The target was a phage protein.

Target sequence: MKENKVITLIIGENEINFEPNIIAYNSMINDMTMDNKIVPIVTYLRRIVWPASKAALDELLQIPGAAMQMVERVNAEYAPKLDIEIKN

Starting minibinder: SILDAEFKFVQEGNDLILTKPDGRLIAAASLNKKGKINLVVWIYDEDEEDYNYDYKEYKIEIDGNPLDRALILAAVKEVYAAAQ

Predicted complex (target, then binder):
């Protein structure tokens, strides 16, 4: 069983701990469409946040654009950009 | 219940989110790839008075417009009733 990495975001005075997993990540990806991204992202963040960080997360989520910004930082660590080349 | 307290609808593009003033999310609705509403409902322990975010998550699929506030509220109430 693969261990999940804990990813900690510091946002102003808030410290938010996330523990992503592949099932939650794939569910978010599968639910996203070109026009409907915010709810899948919010749902994902709430599924992976540590219990002690839930109150701070929900407070931050009231800020427009916060969900997108947080998930981008979490995914930079959880789903990092790969160096992909085509062999000639 | 949490539904008897003051709450608000927040529209984010084509998505609708139902929240309490303290930031707790009650429900969220968006269109899925089948053109139906994915409705997520979070049900909190009503006996908790403080910042206890111990909740259960329910996901249902319904027909309609996710920005139709009356439809979404009615569906949330049905999920609450069914969860009892």
């Amino acid at each position: 069983m693969k261990e999940n990495k804990v990813i900690t975001l510091i946002i102003g005075e808030n410290e938010i701990n996330f523990e992503p997993n592949i099932i939650a990540y794939n569910s978010m990806i599968n639910d996203m469409t070109m026009d409907n991204k915010i709810v899948p992202i919010v749902t994902y963040l709430r599924r992976i946040v540590w219990p002690a960080s839930k109150a701070a997360l929900d407070e931050l989520l009231q800020i427009p654009g916060a969900a997108m910004q947080m998930v981008e930082r979490v995914n930079a660590e959880y789903a990092p950009k790969l160096d992909i080349e085509i062999k000639n | 219940s949490i539904l008897d307290a003051e709450f608000k609808f927040v529209q984010e593009g084509n998505d609708l989110i139902l929240t309490k003033p303290d930031g707790r999310l009650i429900a969220a609705a968006s269109l899925n790839k089948k053109g139906k509403i994915n409705l997520v409902v979070w049900i909190y322990d009503e006996d908790e008075e403080d910042y206890n975010y111990d909740y259960k998550e329910y996901k249902i699929e319904i027909d309609g417009n996710p920005l139709d506030r009356a439809l979404i509220l009615a569906a949330v109430k049905e999920v609450y009733a069914a969860a009892q």

All structures and binding outcomes here were predicted computationally, and none was measured.

The first mutant combined Y44D and Y55D. Binder Tyr44 had hydrogen-bonded to target Arg46, while Tyr55 had bonded to that arginine's backbone and lain against target Arg46 and Lys54. What followed for predicted binding was impairment, and the starting design remained the parent. Asp55 formed a salt bridge with Arg46, but Asp44 found no lasting partner. The new charge pair probably did not repay the lost tyrosine contacts, though either substitution could have been responsible.

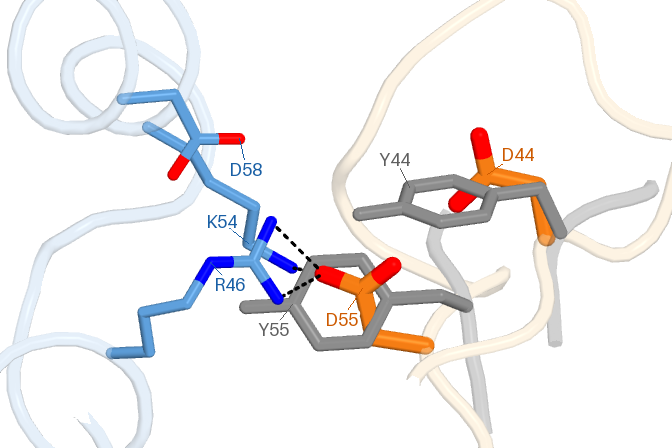
Y44D and Y55D near target Arg46, Lys54 and Asp58, with old side chains gray, new ones orange and target residues blue. Each close-up shows one of several predicted models, with close polar atoms joined by dashes; the discussion ignores those that don't recur across predictions.

Y53W enlarged a binder loop tyrosine that had rested on target Lys54, Ala55 and Asp58. It did not move modelled binding and was not kept. Tryptophan covered the same residues, without the backbone hydrogen bond to Lys54, which suggested that the larger ring had little more to gain on this helix.

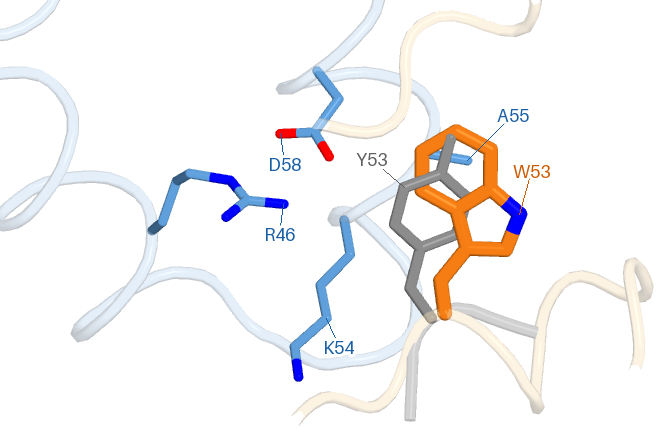
Y53W beside target Lys54, Ala55 and Asp58.

V10I and L31K changed two binder strands. Val10 had made no persistent contact, and Leu31 had only grazed target Thr33 and Asn36. This mutant was predicted to bind better and became the parent. Ile10 just reached target Gln62, and Lys31 stayed as peripheral as the leucine. Binder Glu12 and Asn14 gained hydrogen bonds to the target backbone at Gly65 and Asp35, respectively, so the benefit may have been indirect. Neither substitution could be credited alone.

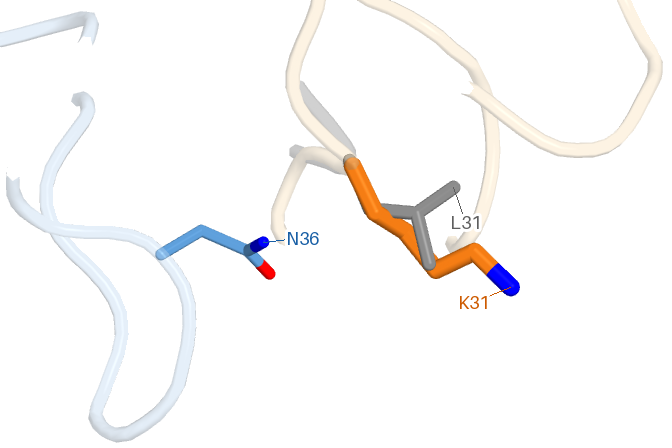
L31K next to target Asn36.

D15T was paired with Y44W. Binder Asp15 had nestled against target Asn36, Ile38 and Val39, hydrogen-bonding to Asn36 and to the backbone of the latter two, while Tyr44 had bonded to target Arg46. With both substitutions present, the binder's computed hold loosened greatly, and the pair was dropped. No reliable binding arrangement emerged. Threonine may have lacked the reach and charge for the backbone bonds, or tryptophan may have fitted poorly beside Arg46.

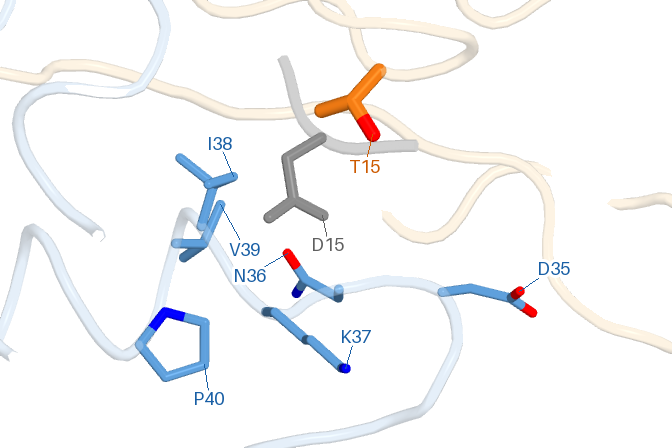
D15T by the target stretch from Asp35 to Pro40.

I17K put a charge on the binder's second strand, where Ile17 had lightly touched target Val39 and Val42. Predicted affinity fell steeply, and the parent stood. The mutant could not be placed on the target with confidence. A likely reason was the cost of stripping water from a lysine beside nonpolar valines.

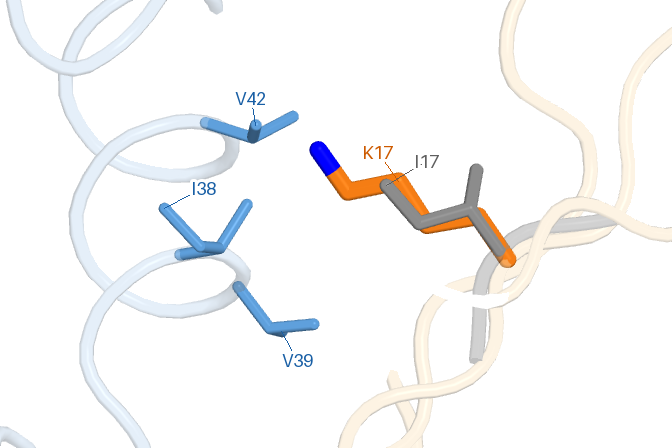
I17K laid onto the parent's pose, near target Ile38, Val39 and Val42.

A29R and Y53R introduced two arginines. Binder Ala29 had skimmed target Val39, and Tyr53 had covered target Lys54, Ala55 and Asp58, with a hydrogen bond to Asp58. In the model, the pair appeared to compromise binding and was discarded. Arg29 still only skimmed Val39, and Arg53 kept just a slight contact with Lys54. Replacing a ring with a positive charge near that lysine may have hurt, but contacts around target Asn36 also shifted, and the effects were not separated.

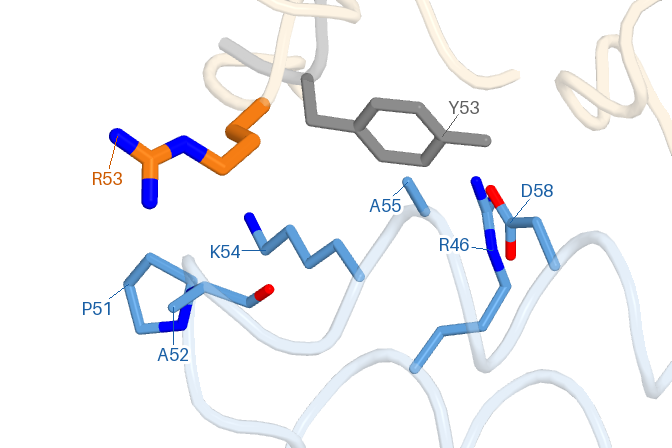
Y53R among target Arg46, Lys54, Ala55 and Asp58.

I17Y placed an aromatic ring where binder Ile17 had brushed target Val39 and Val42. The predicted result was weaker binding, so isoleucine stayed. Tyr17 sat more fully against Val39, but binder Glu12 lost its contacts with target Ile38 and Gly65, and binder Asn14 its bond to target Asp35. The bulky ring seemed to gain its own contact at its neighbours' expense.

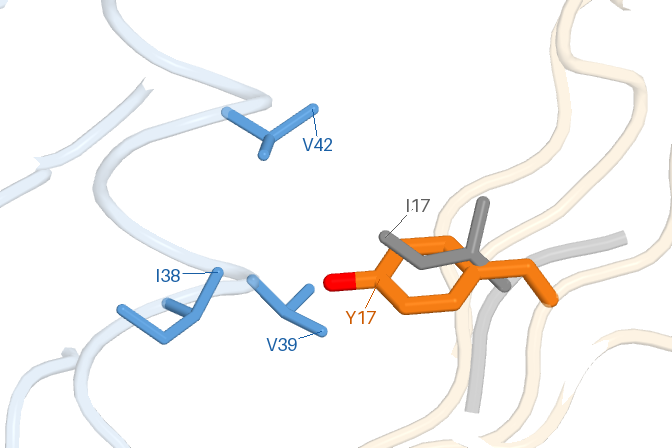
I17Y facing target Ile38, Val39 and Val42.

W42Q removed a tryptophan on the binder's fourth strand that had lain across target Thr43 and Arg46. It severely impaired modelled binding and was not carried forward. No dependable complex was predicted. Glutamine probably could not replace the broad, flat surface that an indole offers to a threonine and a long arginine side chain.

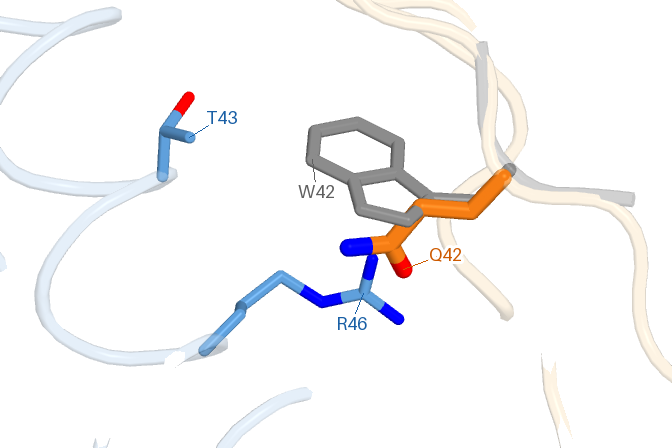
W42Q overlaid on the parent's pose, with target Thr43 and Arg46.

W42Q was then combined with Y55D, removing both the binder tryptophan over target Thr43 and Arg46 and the tyrosine against target Arg46 and Lys54. This mutant was predicted to bind far worse than the parent and was set aside. Its placement was again uncertain. W42Q alone had sufficed for such a loss, so the result said little about Asp55 beyond its failure to rescue the interface.

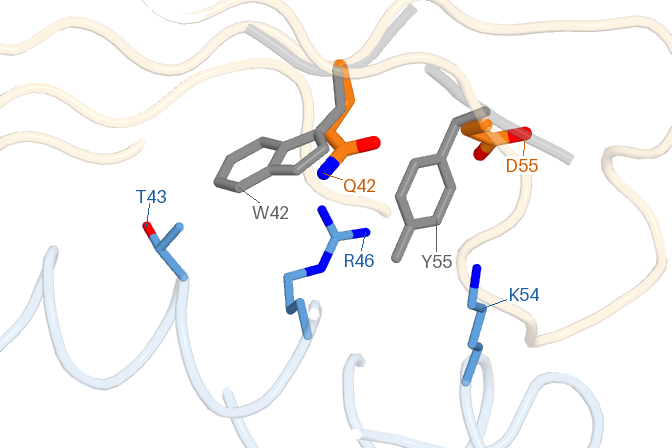
W42Q and Y55D superimposed on the parent's pose, by target Thr43, Arg46 and Lys54.

N14S came with Y44Q. Binder Asn14, in a loop, had hydrogen-bonded to the backbone of target Asp35 and, through its own backbone, to target Asn36. Tyr44 had bonded to target Arg46. With this pair, the expected hold loosened sharply, and the parent was retained. There was no trustworthy structure to inspect. Both new side chains may have been too short to preserve the old bonds, but their shares of the loss were unknown.

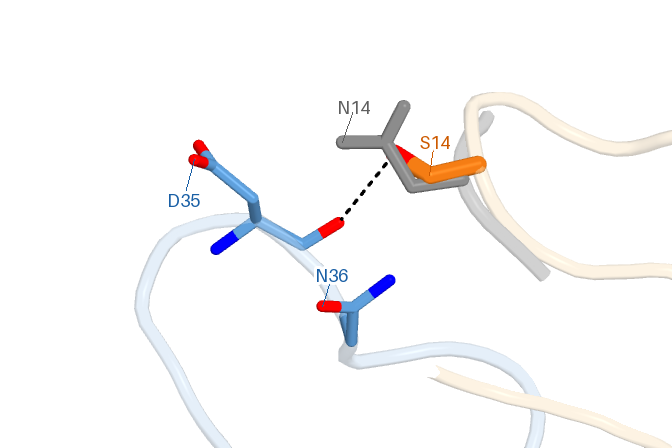
N14S alongside target Asp35 and Asn36.

E57L replaced a glutamate on the binder's fifth strand that had leaned on target Arg47 and formed a salt bridge with it. Computed affinity dropped far below the parent's, and the glutamate was kept. The prediction settled on no clear binding mode. Leucine offers similar bulk without the charge, so the salt bridge was probably what mattered.

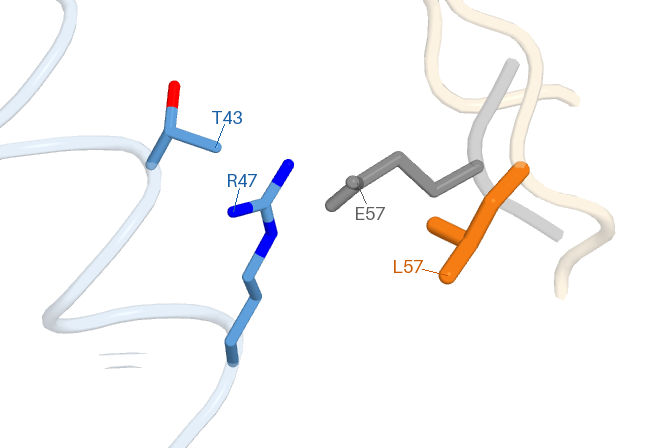
E57L mapped onto the parent's pose, near target Thr43 and Arg47.

Y55A and K59M altered the same strand. Binder Tyr55 had rested against target Arg46 and Lys54, and Lys59 had formed a salt bridge with target Asp31 while lying near the like charge of target Arg47. The pair appeared to weaken predicted binding and was not adopted. Ala55 scarcely reached Arg46, Met59 only grazed Arg47, and binder Asn14 and Asp15 lost hydrogen bonds. Any relief of repulsion seemed too small to offset the lost contacts.

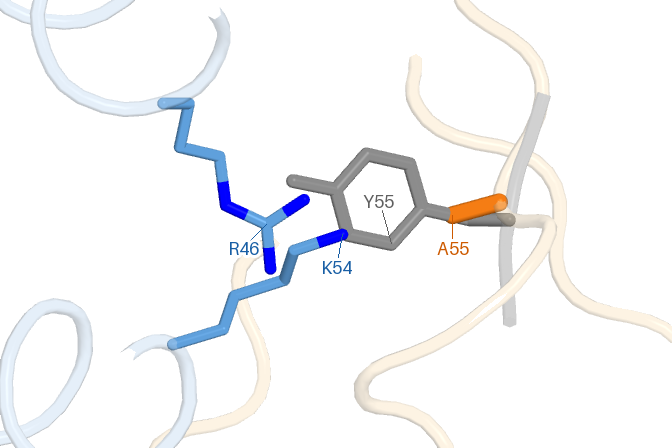
Y55A opposite target Arg46 and Lys54.

N38D and K59P changed two binder residues near target Asp31, which Asn38 had brushed and Lys59 had held in a salt bridge. Modelled affinity declined, leaving the parent in place. Asp38 made only marginal contact with target Val39, and Pro59 had no stable partner. The missing salt bridge was a plausible cause shared with the previous mutant, although proline can also disrupt a strand and the added acid may have repelled Asp31.

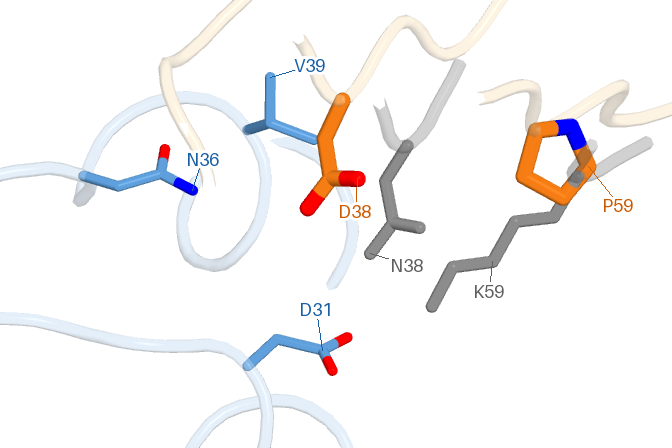
N38D and K59P with target Asp31, Asn36 and Val39.

D15E lengthened the binder aspartate that had hydrogen-bonded to target Asn36 and the backbone of Ile38 and Val39. What followed was an enhancement of predicted binding, and this mutant became the parent. Glu15 gave up the bond to Asn36 but bonded to the backbone of target Lys37 as well as Ile38 and Val39. These residues begin a helix, where exposed amide groups suit a carboxylate, so the extra reach probably capped it better. Binder Ser30 and Lys31 also gained contacts with Asn36, while binder Glu12 and Asn14 lost their bonds to the target backbone.

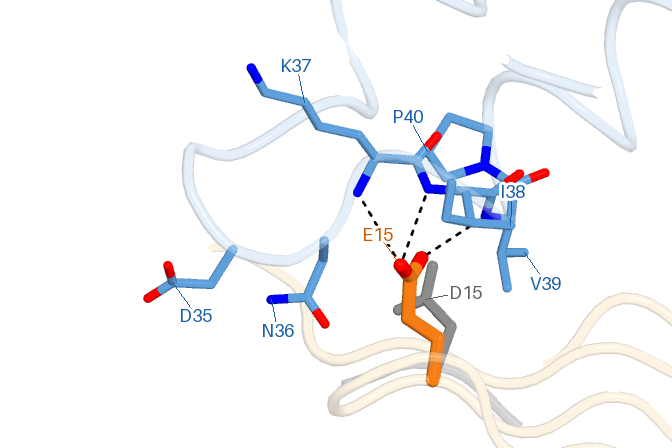
D15E at target Asn36, Lys37, Ile38 and Val39.

F7L and I17L were made together. Binder Phe7, in a loop, had no regular contact with the target, and Ile17 had lightly touched target Ile38 and Val42 in this parent. The pair improved computed binding and was carried forward. Leu7 remained uninvolved, and Leu17 just reached target Val39 and Leu61. Elsewhere, binder Ile10 settled against target Gln62 and binder Lys33 against target Thr33. A subtle change of fit was possible, but the contacts did not show which substitution helped.

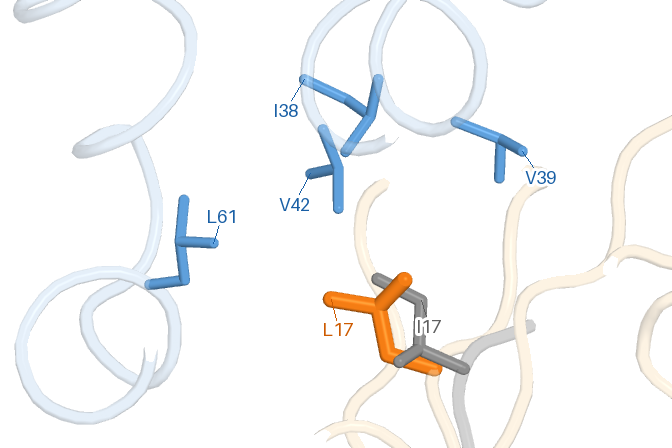
I17L amid target Ile38, Val39, Val42 and Leu61.

Y55D was made alone in this parent, where binder Tyr55 had lain against target Arg46 and Lys54 and bonded to the Arg46 backbone. The mutant was predicted to bind about as well as the parent, and tyrosine was retained. Asp55 formed salt bridges with both residues, while binder Tyr53 lost its packing and binder Tyr51 met target Ala55. Charge pairing apparently made up for the lost ring contacts. This pointed toward Y44D as the liability in the first mutant, although the parents differed.

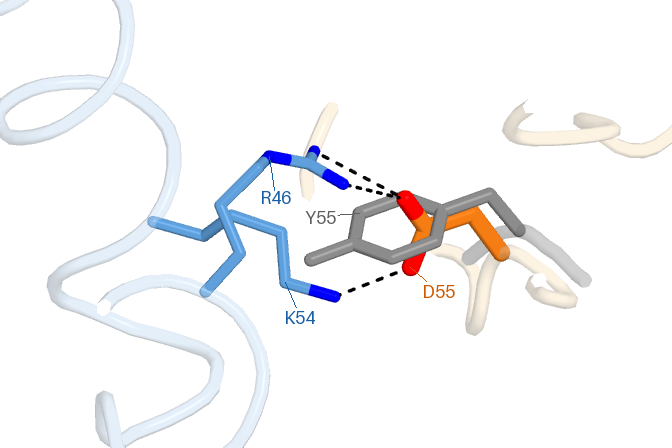
Y55D with target Arg46 and Lys54.

The best design carried F7L, V10I, D15E, I17L and L31K. It had a confidently modelled interface and was predicted to bind far better than the starting design.

Final sequence: SILDAELKFIQEGNELLLTKPDGRLIAAASKNKKGKINLVVWIYDEDEEDYNYDYKEYKIEIDGNPLDRALILAAVKEVYAAAQ

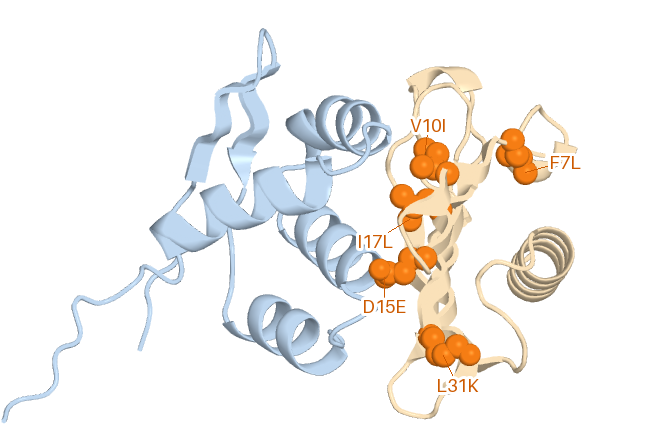
The whole final complex, with the target pale blue, the binder pale orange and the side chains that differ from the start as orange spheres.

The predictions favored an acid at binder position 15, preferably glutamate, to meet the target backbone from Lys37 to Val39. They also favored binder Trp42 over target Thr43 and Arg46, and binder Glu57 paired with target Arg47. Binder Tyr44 at target Arg46 and binder Lys59 at target Asp31 looked worth keeping, though that evidence came only from double mutants. Binder position 17 suited a medium-sized aliphatic side chain, position 53 accepted tyrosine or tryptophan, and position 55 tolerated either tyrosine or aspartate against the target's basic residues. The clearest things to avoid were lysine or a bulky ring at position 17, loss of the indole at 42 and loss of the negative charge at 57.